# Fitting a minibinder to arsenate reductase

The starting design is a 73-residue minibinder, a long loop followed by two helices. Its target is a glutaredoxin-linked arsenate reductase from Bacteroidota.

Target sequence: MKPIIYHNPRCTKSREALAWLEANGHEPVIVKYLDEALTYEVLDALLQTMDMDPRALIRINEADWKSHFADAELGDEELIYAMIEYPKLMQRPIVSWKNKAAVGRPLEAIKDLF

Starting binder: QAALSSLSRRRYRRPKFRNLTKAGKRKNIKVHFPMLRILEKRKKIASPAERPLIEEIMARTRERIAELEKQLQ

Structure prediction before any mutation:
């Protein structure tokens, strides 16, 4: 079983998390979620595993958020579908290992999975 | 495992629109229409397990639009 990193190579924090995993003997499965959108099932499971409301995972400073969804009363499922349609909305990186997952902000949250 | 056939449902919380300004109500309507388009797109490719969830969300979204429109009368 390998850890999974939901990775954006252009994001410094995402690169830092991947580098830490590799330096600590892990060979994570790298999922580039901007290239191929996550399914509802995967994203919902990540959020439940992290005990995180979908809104807390959204990057509210993104143009797509401001243009399409800001200041509206959207439910959790709608927010999940918004992140699937506009993957840049999703905060990154996310690392999952066994029955745990965390956003790598700060990196210590990733280290604590192991 | 049959994750798709047992797709979990999140607790629905009915929105409280009465406290919004008229501008806030209009903004919510503007957001909910594109949300319906997103859901319609997803429904076309949804599995049998996912489709009832999408349909339920769409119904709730239409209900919210109708309620907001009623409050703006």
């Amino acid at each position: 079983m390998k850890p999974i990193i939901y990775h954006n190579p252009r994001c410094t924090k995402s690169r830092e998390a991947l580098a830490w995993l590799e330096a600590n003997g892990h060979e994570p499965v790298i999922v580039k979620y901007l290239d191929e959108a996550l399914t509802y099932e995967v994203l919902d499971a990540l959020l439940q595993t992290m005990d995180m409301d979908p809104r807390a995972l959204i990057r509210i400073n993104e143009a797509d958020w401001k243009s399409h969804f800001a200041d509206a009363e959207l439910g959790d499922e709608e927010l999940i579908y918004a992140m699937i349609e506009y993957p840049k909305l999703m905060q990154r990186p996310i690392v999952s290992w066994k029955n745990k997952a965390a956003v790598g902000r700060p990196l210590e949250a990733i280290k604590d999975l192991f | 495992q049959a994750a798709l056939s047992s797709l979990s449902r999140r607790r629905y919380r009915r929105p409280k629109f009465r406290n919004l300004t008229k501008a806030g109500k209009r903004k919510n309507i503007k957001v909910h229409f594109p949300m319906l388009r997103i859901l319609e797109k997803r429904k076309k490719i949804a599995s049998p397990a996912e489709r009832p969830l999408i349909e339920e969300i769409m119904a709730r979204t239409r209900e919210r639009i109708a309620e907001l429109e009623k409050q703006l009368q």

The binder's loop lays Arg10 between the target's Asp44 and Asp76. Its first helix runs across target Phe69, Ala72 and Leu74, its second faces target Glu77 and Glu78, and both pack against target Tyr81. Every structure and binding outcome here is computed, with nothing measured in a lab.

Each variant mutates the binder of the running best, initially this design.

## 1. His32Arg, Ile54Glu and Arg60Val

His32 hydrogen-bonds to the target's Glu73 backbone, Ile54 packs against target Tyr81, and Arg60 forms a salt bridge with target Glu77. Does this variant retain, exceed or fall short of the running best's binding?

It is predicted to fall far short, with no reliable placement on the target. Losing a positive charge and adding a negative one plausibly suits this acidic surface poorly, though no mutation is tested alone.

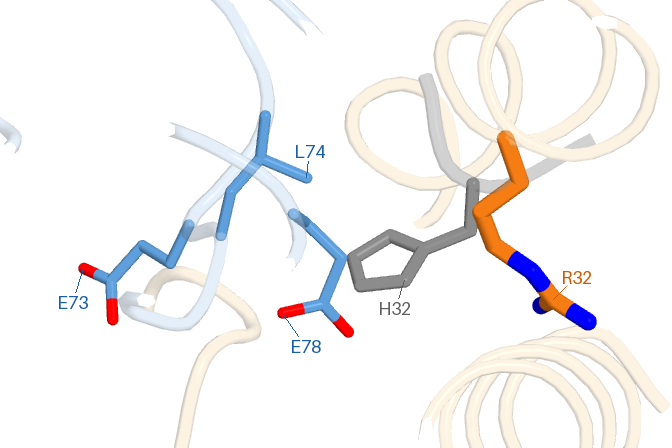
His32Arg near target Glu73, Leu74 and Glu78, with the old side chain gray, the new one orange and target residues blue. These views use one predicted model apiece and draw its polar contacts as dashes; the text counts only contacts that most of the models share.

## 2. Ile38His

Ile38, in the first helix, rests against target Phe69 and Glu85. How does the variant bind compared with the running best?

More weakly, the prediction says. The binder adopts a different pose, with His38 against target Tyr81. A polar ring may be a poor substitute for a branched hydrocarbon beside Phe69.

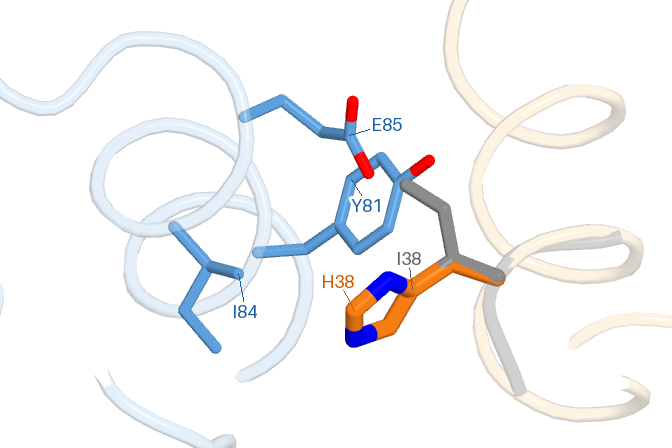
Ile38His, with the binders superimposed, near target Tyr81, Ile84 and Glu85.

## 3. Arg10His, Lys27Ala and Leu53Ile

Arg10 forms salt bridges with target Asp44 and Asp76 while packing against Pro54, Glu77 and Ile80. Lys27 only grazes target Ala70 and Asp71, and Leu53 contacts target Tyr40. Tighter or looser binding?

Much looser, as modelled, and no trustworthy pose emerges. Histidine may be too short to fill Arg10's place, but the other mutations could contribute.

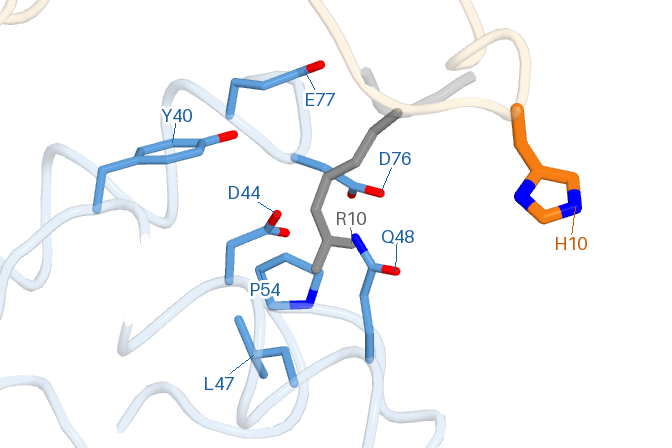
Arg10His, overlaid on the earlier pose, near target Asp44, Pro54 and Asp76.

## 4. Ile57Arg

Ile57, in the second helix, packs against target Glu77, Glu78 and Tyr81. Does arginine here retain, exceed or fall short of the running best's binding?

Predicted binding falls short. Arg57 reaches target Tyr40 and forms a salt bridge with Glu41, but the pose shifts and binder Arg10 loses its bridge to target Asp44. Even among glutamates, this position seems to prefer compact packing to a long, charged side chain.

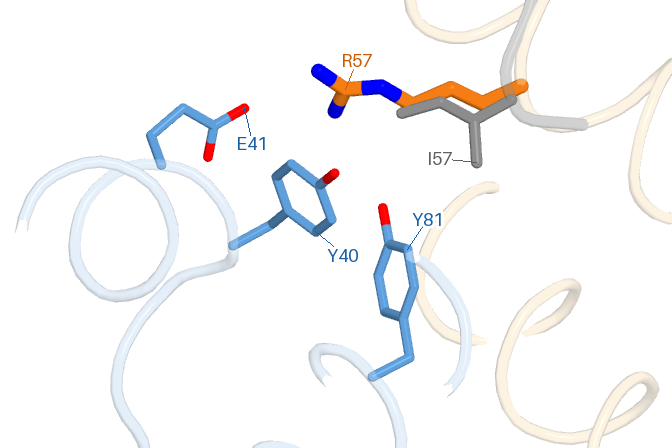
Ile57Arg, with the binders superimposed, near target Tyr40, Glu41 and Tyr81.

## 5. Arg10Val, Asn28Gln and Glu50Thr

Arg10 bridges the target's Asp44 and Asp76, Asn28 hydrogen-bonds to its Glu73 backbone, and Glu50 to its Tyr81. How does this variant's binding compare?

It is expected to bind far more weakly, and its position on the target is uncertain. Valine has neither arginine's reach nor its charge, and both hydrogen-bonding residues change length, so several contacts may fail together.

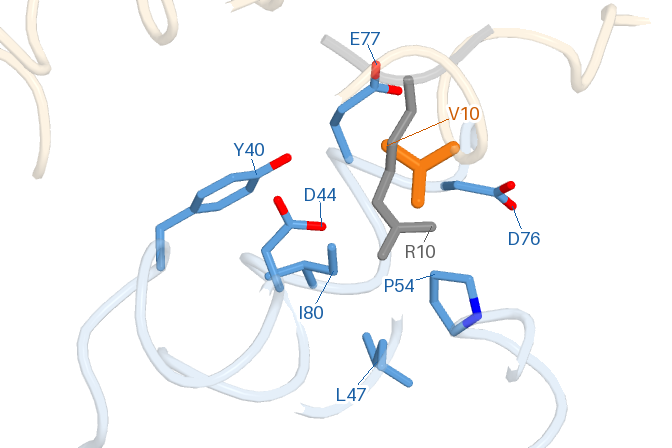
Arg10Val near target Asp44, Pro54, Asp76 and Ile80.

## 6. Pro15Asn, Asn28Tyr and Glu50Gly

Pro15 brushes target Glu73, Asn28 sits against target Ala72 and bonds to the Glu73 backbone, and Glu50 bonds to target Tyr81. Tighter or looser?

Far looser in the prediction, with no dependable pose. Tyrosine may crowd Asn28's spot, while glycine removes a bonding side chain and tends to destabilize helices.

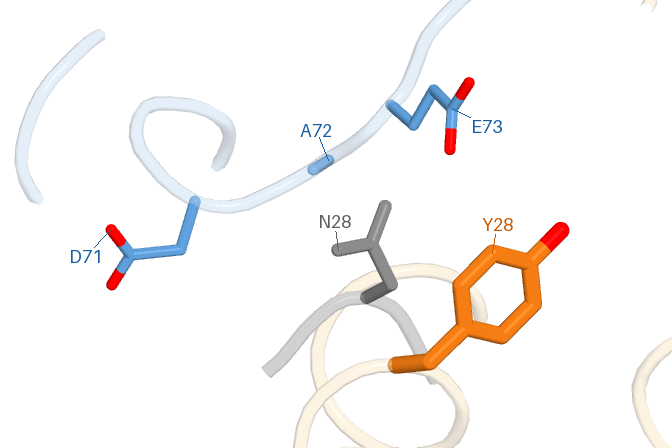
Asn28Tyr near target Asp71, Ala72 and Glu73.

## 7. Leu7Tyr

Leu7, in the loop, packs against target Glu41. Does the variant retain, exceed or fall short of the running best's binding?

It exceeds it in the prediction and becomes the running best. Tyr7 keeps the Glu41 contact and also reaches target Tyr40. The larger ring probably helps by covering more of this edge of the site.

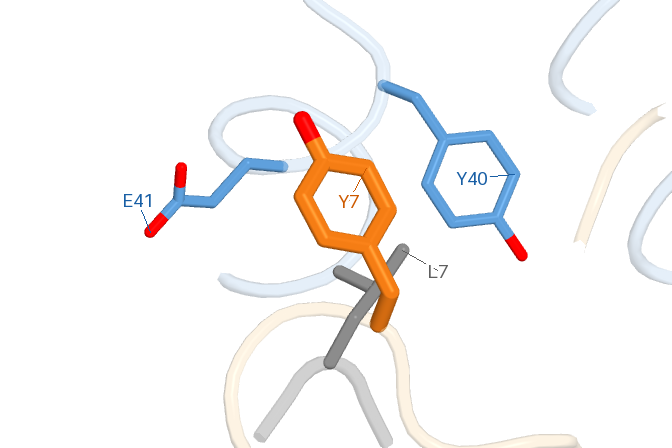
Leu7Tyr beside target Tyr40 and Glu41.

## 8. Ser6Tyr, Leu39Ile and Ile54Phe

Ser6 hydrogen-bonds to target Glu41, while Leu39 and Ile54 meet target Tyr81 from separate helices. How does the variant bind relative to the running best?

Much more weakly, by the computation. Tyr6 finds no lasting partner. Ile39 and Phe54 still touch Tyr81, but the pose shifts, pulling binder Tyr7 off target Tyr40 and breaking binder Arg10's bridge to target Asp44. Reshaping the packing around Tyr81 may displace the whole binder.

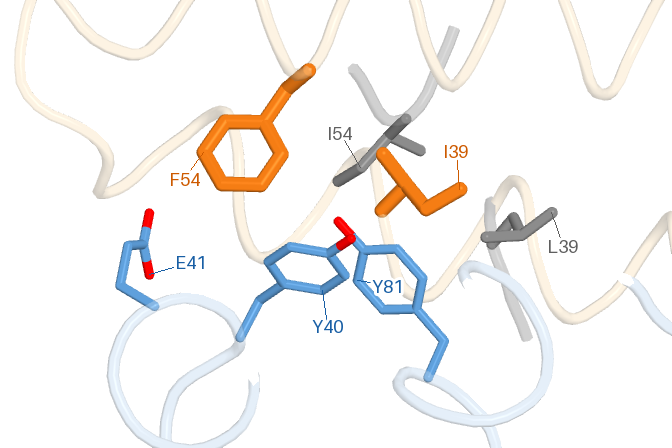
Ile54Phe and Leu39Ile near target Tyr40, Glu41 and Tyr81.

## 9. Glu50Leu, Ile54Phe and Thr61Lys

Along the second helix, Glu50 hydrogen-bonds to target Tyr81, Ile54 packs against it, and Thr61 lightly touches target Glu78. Is binding tighter or looser?

Predicted binding is much looser. Leu50 moves to target Tyr40, Phe54 stays on Tyr81, and Lys61 gains a salt bridge to Glu78 and a bond to the Glu73 backbone. Yet the pose shifts, and the loop loses the same contacts as in variant 8. That makes the shared Phe54 a suspect, though an unproven one.

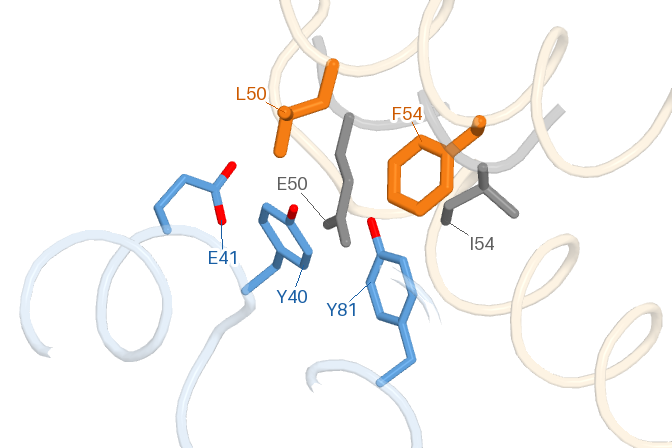
Glu50Leu and Ile54Phe near target Tyr40, Glu41 and Tyr81.

## 10. Phe17Leu, Ile38Ala and Ile54Val

Phe17 lies against target Glu73, Ile38 against target Phe69 and Glu85, and Ile54 against target Tyr81. Does this variant retain, exceed or fall short of the running best's binding?

The prediction puts it far short, without a credible docked arrangement. Every mutation shrinks a nonpolar side chain, and together they probably leave too little packing.

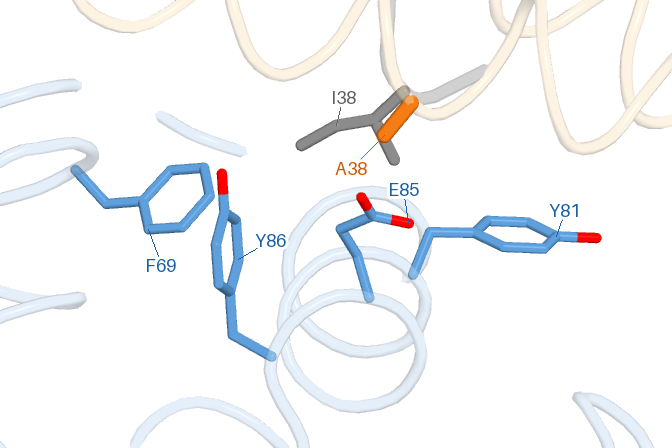
Ile38Ala, overlaid on the earlier pose, near target Phe69, Tyr81, Glu85 and Tyr86.

## 11. Arg10Tyr, Pro34His and Ile57Val

Arg10 pairs with target Asp44 and Asp76. Pro34, in the first helix, has no consistent target contact, and Ile57 touches target Glu77, Glu78 and Tyr81. How does this variant's binding compare?

It is predicted to bind far more tightly, and all three mutations carry forward. Tyr10 hydrogen-bonds to target Asp44 and preserves the packing against Pro54, Asp76, Glu77 and Ile80. His34 packs against target His68 and Phe69 and hydrogen-bonds to His68 and Tyr86. Val57 keeps both glutamate contacts.

In the loop, Ser8 now bonds to target Glu77 and Arg9 to the target's Asp44 backbone, although Tyr7 leaves target Tyr40. Replacing a helix-straining proline with a residue that reaches the target is an appealing explanation, but the credit cannot be divided.

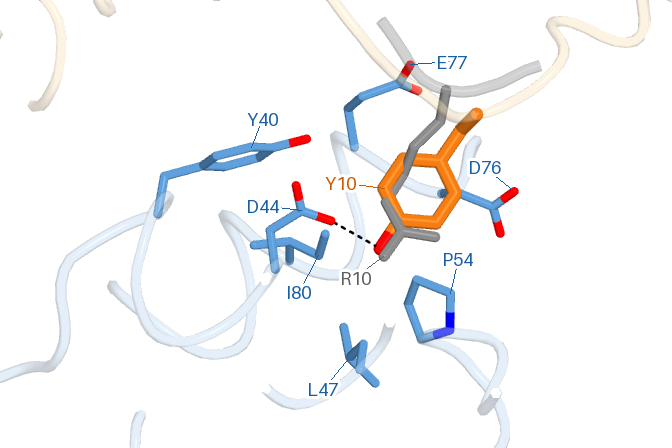
Arg10Tyr among target Asp44, Pro54, Asp76, Glu77 and Ile80.

## 12. Pro15Phe, Leu53Phe and Thr61Arg

Pro15 rests on target Glu73, Leu53 on target Tyr40, and Thr61 hydrogen-bonds to target Glu78. Tighter or looser?

Looser, as computed. Phe53 extends to target Glu77 and Tyr81 and Arg61 forms a salt bridge with Glu78, but Phe15 loses touch. The pose shifts, breaking the hydrogen bonds from binder Ser8 and Arg9. Extra bulk on the second helix may unseat the loop.

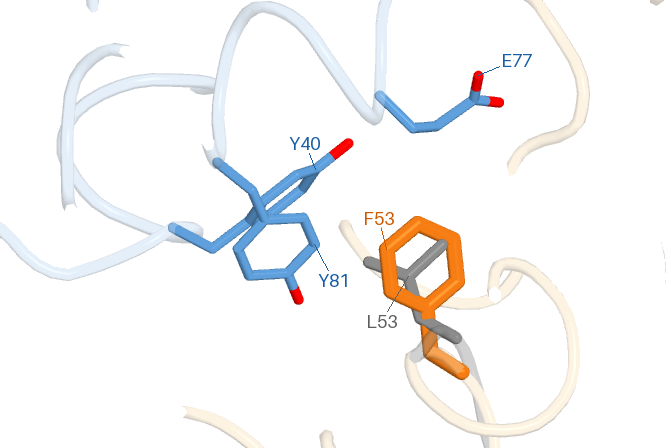
Leu53Phe near target Tyr40, Glu77 and Tyr81.

## 13. Arg13Tyr

Arg13 sits in the loop without a regular partner on the target. Does tyrosine retain, exceed or fall short of the running best's binding?

It roughly retains it in the prediction, and the running best stands. Tyr13 makes no persistent contact either, which likely explains the indifference.

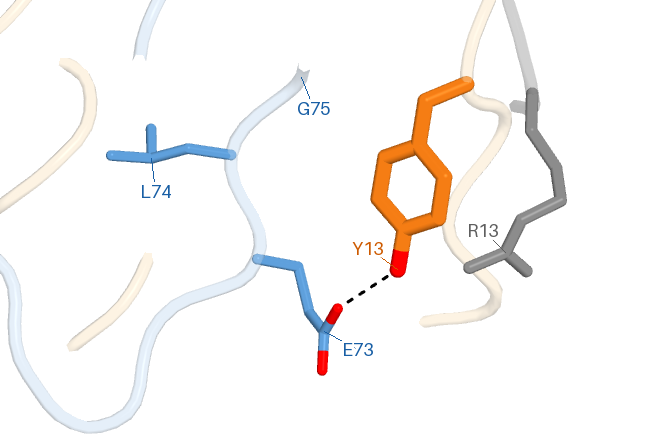
Arg13Tyr with target Glu73, Leu74 and Gly75.

## 14. Leu39Ile, Arg42Tyr and Arg60Ala

Leu39 and Arg42 pack against target Tyr81, and Arg60 pairs with target Glu77. How does the variant bind compared with the running best?

Modelled binding is weaker. Ile39 and Tyr42 stay on Tyr81, and Tyr42 adds target Ile84 and a hydrogen bond to Glu85. But Ala60 no longer reaches the target, and the bonds from binder Ser8 and Arg9 disappear. Giving up two arginines against an acidic surface may outweigh the added packing.

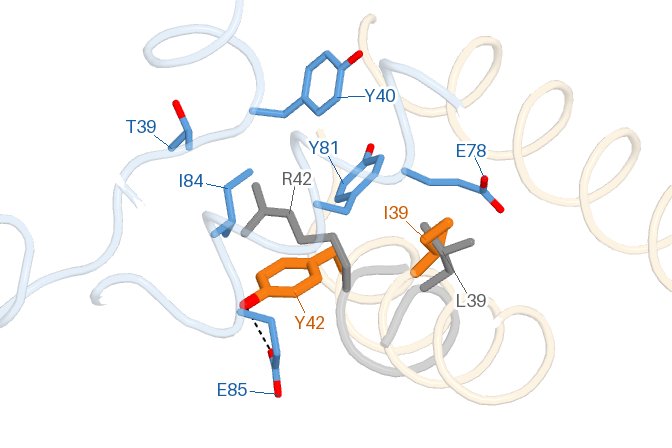
Arg42Tyr and Leu39Ile near target Tyr81, Ile84 and Glu85.

## 15. Thr61Tyr

Thr61, in the second helix, hydrogen-bonds to target Glu78. Tighter or looser with tyrosine?

Much looser, according to the prediction. Tyr61 keeps that bond and packs against Glu78, but binder His32 loses its hold on target Glu73 and Leu74. The ring probably crowds the neighboring helix's contacts, consistent with the setbacks in variants carrying lysine or arginine here.

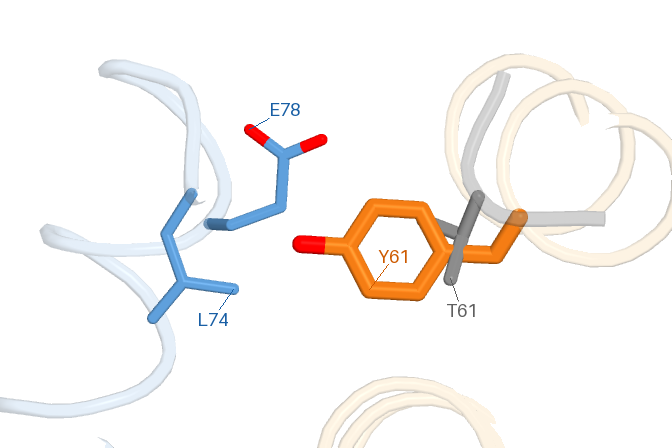
Thr61Tyr near target Leu74 and Glu78.

## 16. Asn28Thr

Asn28 packs against target Ala72 and hydrogen-bonds to the Glu73 backbone. Does the variant retain, exceed or fall short of the running best's binding?

It is expected to fall short. Thr28 merely skims target Asp71 and Ala72, and binder His32 also loses its bond to Glu73. Since variants with the larger glutamine and tyrosine fared poorly too, asparagine's particular reach and amide geometry seem to matter.

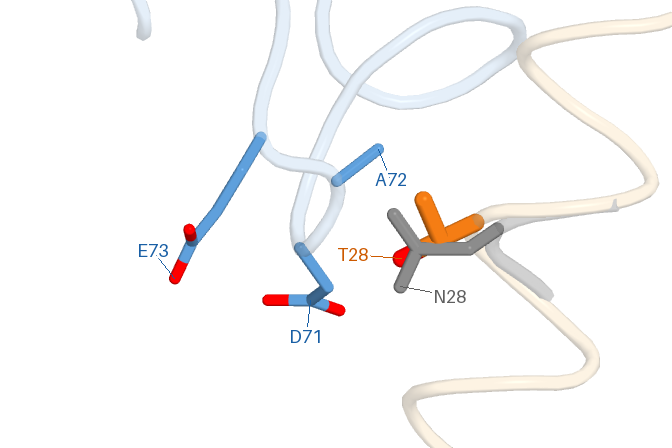
Asn28Thr near target Asp71, Ala72 and Glu73.

## 17. Ser8Arg, Tyr10Arg and His34Leu

Ser8 hydrogen-bonds to target Glu77, Tyr10 to target Asp44, and His34 to target His68 and Tyr86. How does this variant's binding compare?

It is predicted to bind about as well, leaving the running best in place. Arg8 has no stable contact and binder Arg9 leaves target Asp44, but Arg10 restores the salt bridges to Asp44 and Asp76. Leu34 still packs against target His68 and Phe69. Filling position 34 may matter more than hydrogen bonding there, although gains and losses could be cancelling.

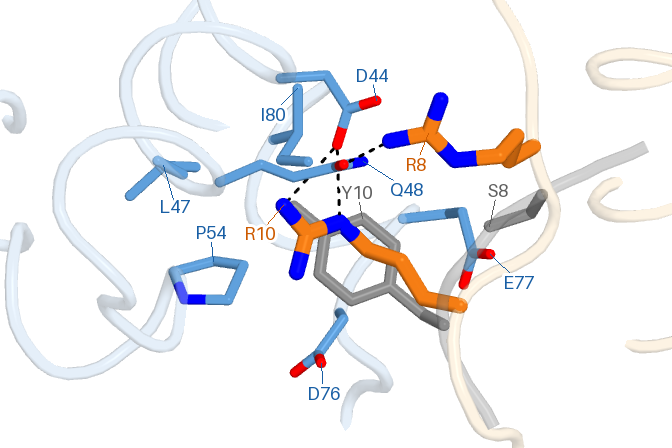
Tyr10Arg and Ser8Arg near target Asp44, Gln48, Asp76 and Glu77.

## What this target wants

The overall best is variant 11, carrying Leu7Tyr, Arg10Tyr, Pro34His and Ile57Val. Its interface is modelled with confidence, and its predicted binding is far better than the starting design's.

Final binder: QAALSSYSRYRYRRPKFRNLTKAGKRKNIKVHFHMLRILEKRKKIASPAERPLIEEVMARTRERIAELEKQLQ

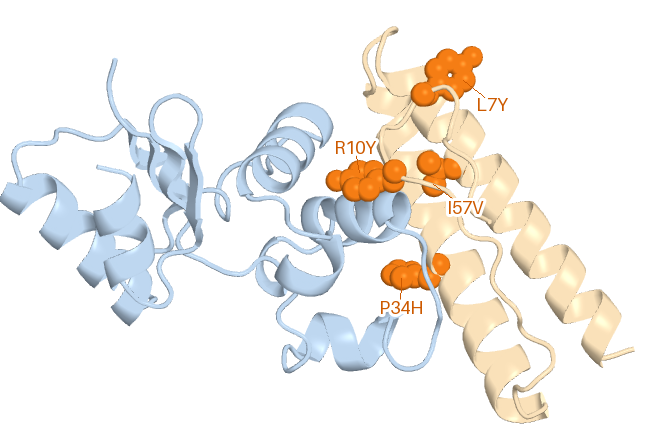
The final complex, with the target pale blue, the binder pale orange and side chains changed from the start as orange spheres.

In the binder's loop, the predictions favor tyrosine or arginine at position 10, large enough to pack against target Pro54 and Ile80 while bonding to Asp44. Tyrosine at 7 helps in the starting context, though its Tyr40 contact does not last.

On the first helix, they favor Asn28 and His32 against the target's Glu73 backbone, histidine or leucine at 34 against His68 and Phe69, and isoleucine at 38. The best design surrounds target Tyr81 with Leu39, Arg42, Glu50 and Ile54, although these were changed only in combinations. Facing target Glu77 and Glu78, it uses compact Val57 and Thr61, leaving the salt bridges to Arg60 and Arg64.

The predictions discourage arginine at 57, bulk at 61, histidine at 38 and threonine at 28, and less certainly a small residue at 10 or any change at 54. A new salt bridge or broader aromatic contact tends not to pay when it costs the binder its existing grip elsewhere.